Engineer: What surface of Arabidopsis autophagy-related protein 8h does this nanobody cover?

The target: MGIVVKSFKDQFSSDERLKESNNIIAKYPDRIPVIIEKYSNADLPDMEKNKYLVPRDMTVGHFIHMLSKRMQLDPSKALFVFVHNTLPQTASRMDSLYNTFKEEDGFLYMCYSTEKTFG

The starting nanobody: EVQLVESGGGVVQPGGSLRLSCAASGFTISDGSMYWYRQAAGIERELIAYILIRGIIRYVDSVKGRFTISRDNSENTMYLQMNSLRAEDTGLYYCARSQPEIVPFDEPNGASFHWGQGTLVTVSS

A model of the two together, with the target as the first chain:
């Protein structure tokens, strides 16, 4: 068990987060800023980083695959990602999720888990 | 091995035109998002135009209406047609390829891009 890590929102004010998202979108317009955090104590590795630039055209399925690679997960391990307590379709594009679910600070917040159900 | 080679830079008078080329090898140019950046002396690189895999094209306001990006898939080459050039367009012009991978915020520069060597554009009277 590693050191307990504060969530992104607990570490930074909303003004700081908005400034950061605006700057990053201006630099990399083909990408979206995503915060990905582990759901509770899911039996999965902690990721060292939780802020990512994600291609707008990437599907959710491809995004999950990239996360699995970064966590060095066995291919047999299930990995699910959620946005606003919802399991998005794997064929959805990340820019569609961003436009629907981005928060006022300009970030898309997602979490990962071993289970299909949130909660 | 992925390589990008820019060419077509040179010295031109204000109001003039240049066409830059970005010849690609090691990948098919339509398989990735492609970018044009420029860098004036002492300033960080700035994005000026891009074309997505699906063919969506965008320009920053400072070049919109003057610059046109295009691709020739048979030559595996991207172009930047620059018209009505101004002194402030002077700089080193780079093409870049964006890769379909996620990148942490603290590693964004070279980790998700392949870059060319740049071609110099000088606009002076």
């Amino acid at each position: 068990m590693g050191i307990v890590v504060k969530s992104f929102k607990d570490q930074f004010s909303s003004d700081e987060r908005l400034k950061e998202s605006n700057n990053i979108i201006a630099k990399y317009p083909d990408r979206i800023p995503v915060i990905i955090e582990k759901y509770s104590n899911a039996d999965l590795p902690d990721m060292e980083k939780n802020k990512y630039l994600v291609p707008r055209d990437m599907t959710v399925g491809h995004f999950i695959h990239m996360l699995s690679k970064r966590m060095q997960l066995d291919p047999s391990k299930a990995l699910f990602v959620f946005v606003h307590n919802t399991l998005p379709q794997t064929a959805s594009r990340m820019d569609s999720l961003y436009n629907t679910f981005k928060e006022e600070d300009g970030f898309l917040y997602m979490c990962y888990s071993t289970e299909k159900t949130f909660g | 091995e992925v390589q990008l080679v820019e060419s077509g830079g040179g010295v031109v008078q204000p109001g003039g035109s240049l066409r830059l080329s970005c010849a690609a090898s090691g990948f098919t140019i339509s398989d990735g998002s492609m970018y044009w950046y420029r860098q004036a002396a002492g300033i960080e690189r700035e994005l000026i135009a891009y074309i997505l895999i699906r063919g969506i094209i965008r320009y920053v306001d400072s070049v919109k209406g003057r610059f046109t990006i295009s691709r020739d898939n048979s030559e595996n080459t991207m172009y930047l047609q620059m018209n009505s050039l101004r002194a402030e367009d002077t700089g080193l012009y780079y093409c870049a390829r964006s890769q379909p991978e996620i990148v942490p915020f603290d590693e964004p520069n070279g980790a998700s891009f392949h870059w060319g060597q740049g071609t110099l554009v000088t606009v002076s009277s």

Analyst: An exposed strand, hydrophobic patches on either side, and the loop around target Asp30. All structures and binding outcomes here are predicted, not measured. Numbering runs sequentially along each chain, without an antibody scheme.

Engineer: With binder isoleucine 102 to methionine and phenylalanine 105 to glutamate, does the mutant hold on as well?

Analyst: No, it is predicted to hold less well. In CDR3, Ile102 originally fills the patch around target Val54 and Phe63, and Phe105 the one around Ile24 and Leu53. The mutant cannot be placed reliably. Burying glutamate's charge is a plausible cause, but neither replacement is isolated.

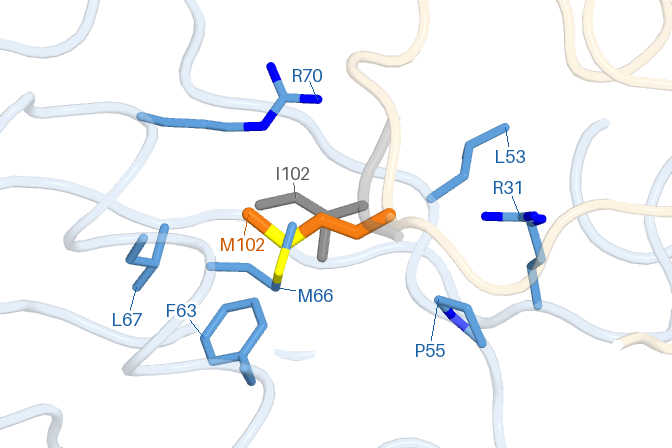
Isoleucine 102 to methionine near target Phe63 and Met66, with the old side chain gray, the new orange and the target blue. In every panel, a dashed line is a polar contact in that particular model; the text follows the consensus of the predictions, so the two can differ.

Engineer: Is glutamine 99 to isoleucine with proline 104 to aspartate a downgrade?

Analyst: No, a predicted lateral move. Position 99 bonds to target Arg31 through its backbone either way. Asp104 trades proline's packing against target Lys49, Tyr52 and Arg70 for an Arg70 salt bridge, while neighboring bridges to Lys49 disappear, perhaps cancelling the gain.

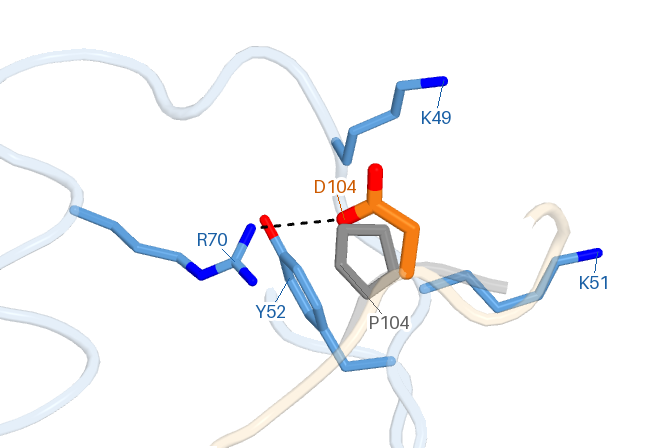
Proline 104 to aspartate near target Lys49, Tyr52 and Arg70.

Engineer: Would isoleucine 102 to proline mature affinity?

Analyst: No, it probably erodes predicted affinity. Proline stays in the patch and adds target Pro55, but loses Tyr52 and Arg70. Its compact ring may lack the reach.

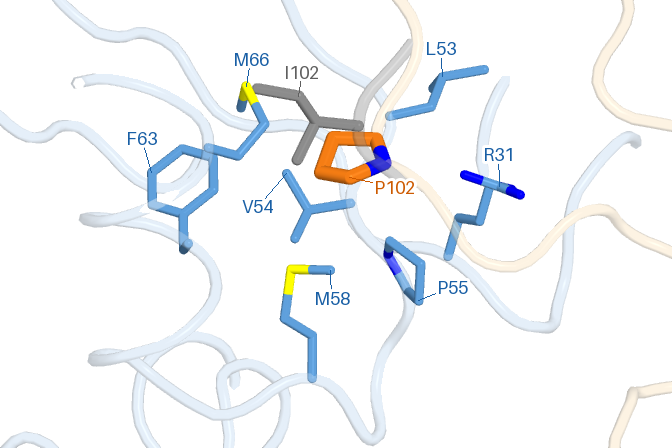
Isoleucine 102 to proline near target Val54, Pro55 and Phe63.

Engineer: Does binding hold up with glutamate 107 to aspartate?

Analyst: Yes, about as well in the prediction. The shorter CDR3 side chain gives up its salt bridge to target Lys49, suggesting that bridge matters little. The starting design remains the running best.

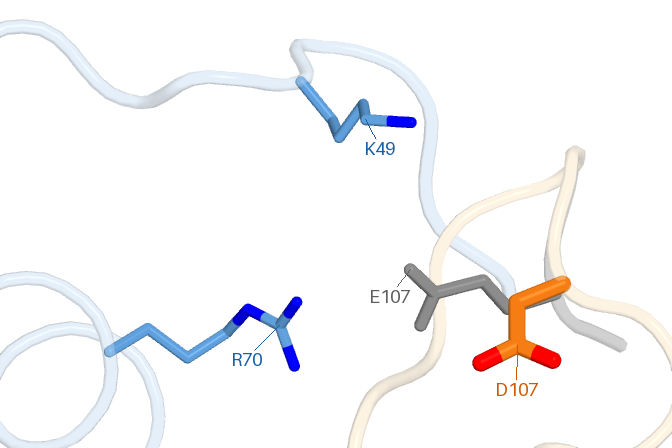
Glutamate 107 to aspartate near target Lys49 and Arg70.

Engineer: Should proline 108 to alanine count as a downgrade?

Analyst: No, a predicted upgrade, and it carries forward. Both residues rest against target Tyr28, but binder Phe113 now joins in, and Ile102 reaches target Leu67. Removing proline's constraint may let CDR3 settle better.

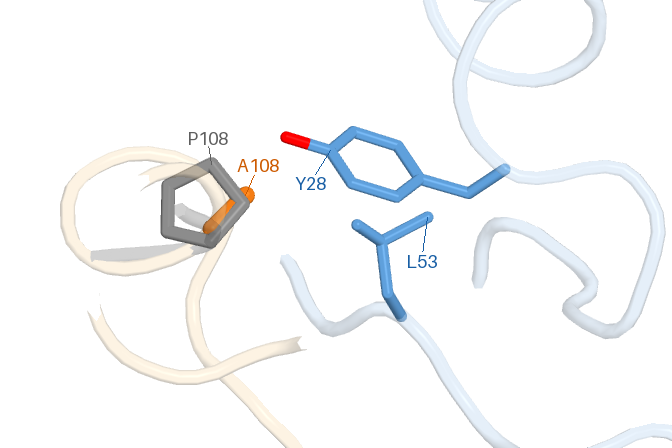
Proline 108 to alanine near target Tyr28 and Leu53.

Engineer: Is serine 33 to alanine, in CDR1, affinity-maturing?

Analyst: Yes, computed affinity improves, and it is kept. Both residues lie against target Asp30, so the contacts do not explain the gain.

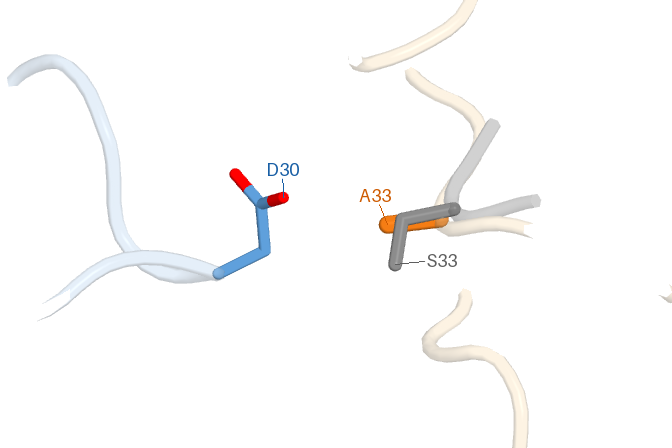
Serine 33 to alanine beside target Asp30.

Engineer: With aspartate 106 to glutamate and serine 112 to leucine, does it hold as well?

Analyst: Yes, and even better as modelled, making this the running best. Glu106 touches target Lys49 without the former salt bridge. Late in CDR3, Ser112 meets only target Tyr28, whereas leucine also reaches Arg31 and Leu53. The added nonpolar contact may help, though the two replacements are not separated.

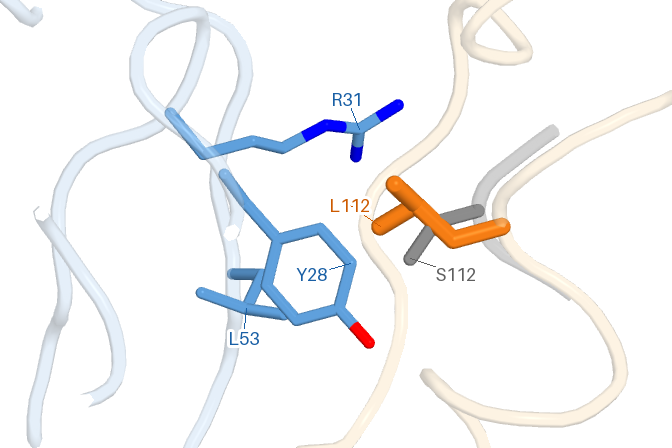
Serine 112 to leucine near target Tyr28, Arg31 and Leu53.

Engineer: Is leucine 112 to tyrosine a downgrade from that?

Analyst: Yes, a large predicted downgrade. Tyrosine keeps target Arg31 but loses Tyr28 and Leu53, and binder Ala33 and Tyr35 lose contacts on the target's Asp30 loop. The bulky ring may push the nanobody out of position.

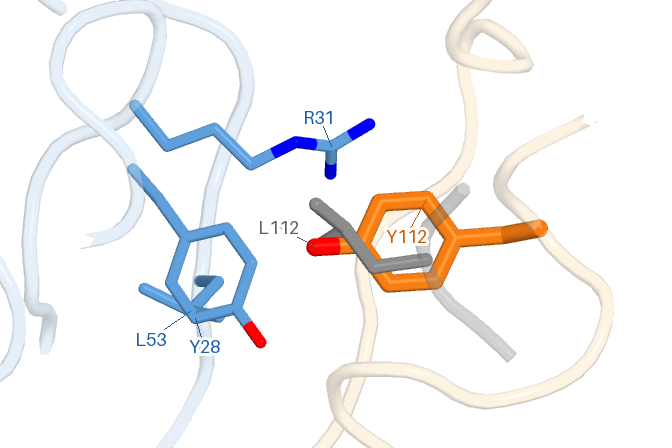
Leucine 112 to tyrosine near target Tyr28, Arg31 and Leu53.

Engineer: Would tyrosine 50 to tryptophan with leucine 112 to valine mature affinity?

Analyst: No, predicted affinity stays flat, so neither is kept. Either aromatic in CDR2 covers target Pro29. Valine retains target Tyr28 and Arg31 but misses Leu53; new hydrogen bonds elsewhere to target Lys27 and Tyr28 may compensate.

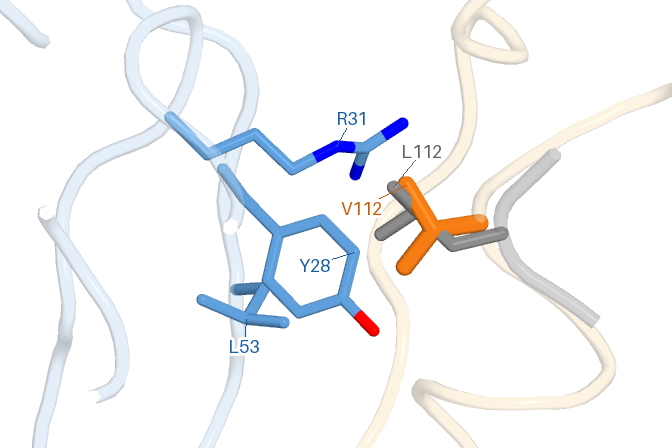
Leucine 112 to valine near target Tyr28, Arg31 and Leu53.

Engineer: Does the arginine 54 to asparagine mutant keep its grip?

Analyst: No, its predicted grip weakens. This CDR2 arginine lies against target Arg93 despite their like charges, while asparagine finds no lasting partner. The long side chain's packing may outweigh the repulsion.

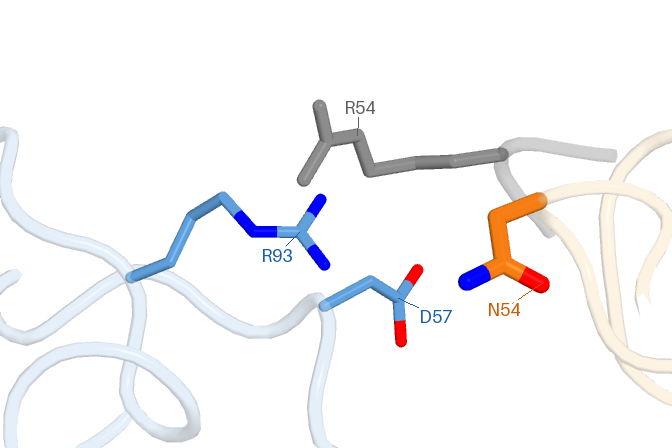
Arginine 54 to asparagine near target Asp57 and Arg93.

Engineer: Is isoleucine 53 to serine with glutamine 99 to threonine a step down?

Analyst: No, a predicted step up, and both stay. Ser53 keeps the contact with target Asp57 and adds a backbone hydrogen bond, while Thr99 preserves the backbone bond to target Arg31. A small polar residue may suit the acidic neighbor, but either replacement could be responsible.

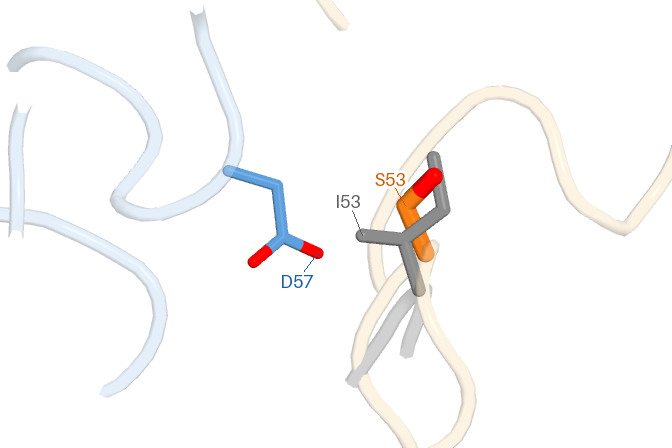
Isoleucine 53 to serine beside target Asp57.

Engineer: Does arginine 54 to glycine with proline 100 to asparagine mature affinity?

Analyst: No, computed affinity falls sharply. In the running best, Arg54 forms salt bridges with target Asp57 and Asp95; glycine makes no stable contact. Position 100 only grazes the target either way, and CDR1 loses contacts around target Asp30. Losing arginine's reach and proline's rigidity could both contribute.

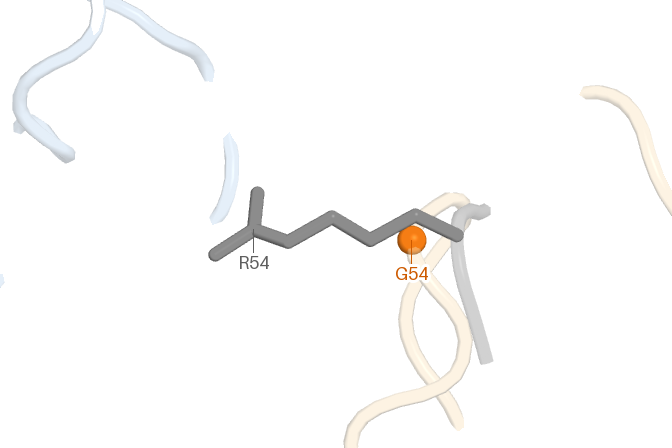
Arginine 54 to glycine, with the old binder laid onto the new pose and no target residue close enough to draw.

Engineer: Does proline 100 to arginine hold on as well as the running best?

Analyst: No, it is expected to hold less well. Both residues merely brush target Arg31, Pro55 and Met58, with arginine also skimming His62. Binder Ser53 and Arg54 lose their backbone bonds to target Asp57, so proline may help by shaping the loops.

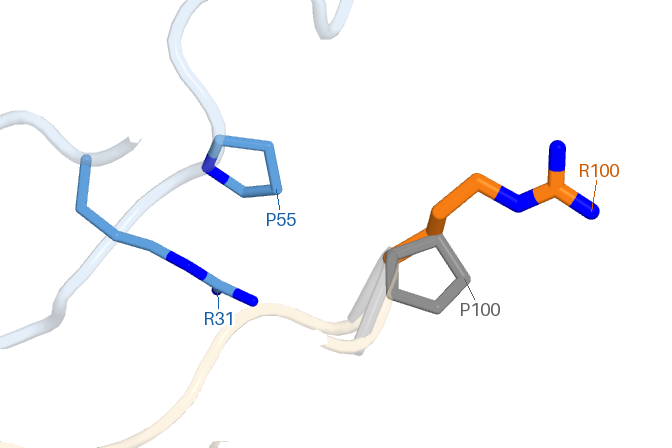
Proline 100 to arginine near target Arg31 and Pro55.

Engineer: Is leucine 52 to tyrosine with glutamate 106 to tryptophan a downgrade?

Analyst: Yes, a predicted downgrade. Binder Leu52 touches target Asp30; tyrosine adds Arg56 and a hydrogen bond to Pro29's backbone. Trp106 leans on target Lys49, which glutamate hardly reaches here. Binder Ser53, however, loses its packing and backbone bond to target Asp57, gaining a side-chain bond instead. That shift may offset the added contacts.

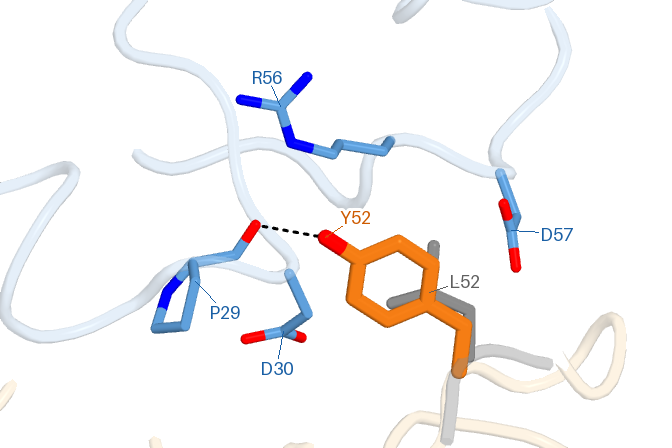
Leucine 52 to tyrosine near target Pro29, Asp30 and Arg56.

Engineer: Which design is best overall?

Analyst: The one carrying Ala33, Ser53, Thr99, Glu106, Ala108 and Leu112. It is predicted to bind far better than the start, with a confidently modelled interface.

Its sequence: EVQLVESGGGVVQPGGSLRLSCAASGFTISDGAMYWYRQAAGIERELIAYILSRGIIRYVDSVKGRFTISRDNSENTMYLQMNSLRAEDTGLYYCARSTPEIVPFEEANGALFHWGQGTLVTVSS

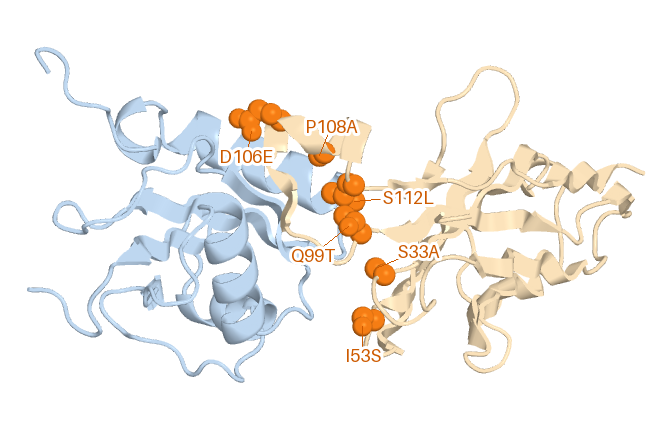
The final complex, target pale blue and binder pale orange, with side chains that differ from the start as orange spheres.

Engineer: What does this target want from a binder?

Analyst: The predictions favor a CDR3 that pairs with the target strand through the backbones of Val103 and Phe105, while hydrophobic Ile102 and aromatic Phe105 fill the flanking patches. Against target Tyr28, they favor alanine at binder position 108 and a medium aliphatic residue at 112. Binder Ala33, Tyr35, Tyr50 and Ser98 cover target Pro29 through Arg31, while Ser53 and a long arginine at 54 engage target Asp57. Salt bridges to target Lys49 appear dispensable.

They disfavor tyrosine at binder position 112, shortening Arg54, replacing Pro100 and probably proline at 102. A charge at 105 and large aromatics at 52 and 106 also look risky, though that evidence comes only from paired replacements.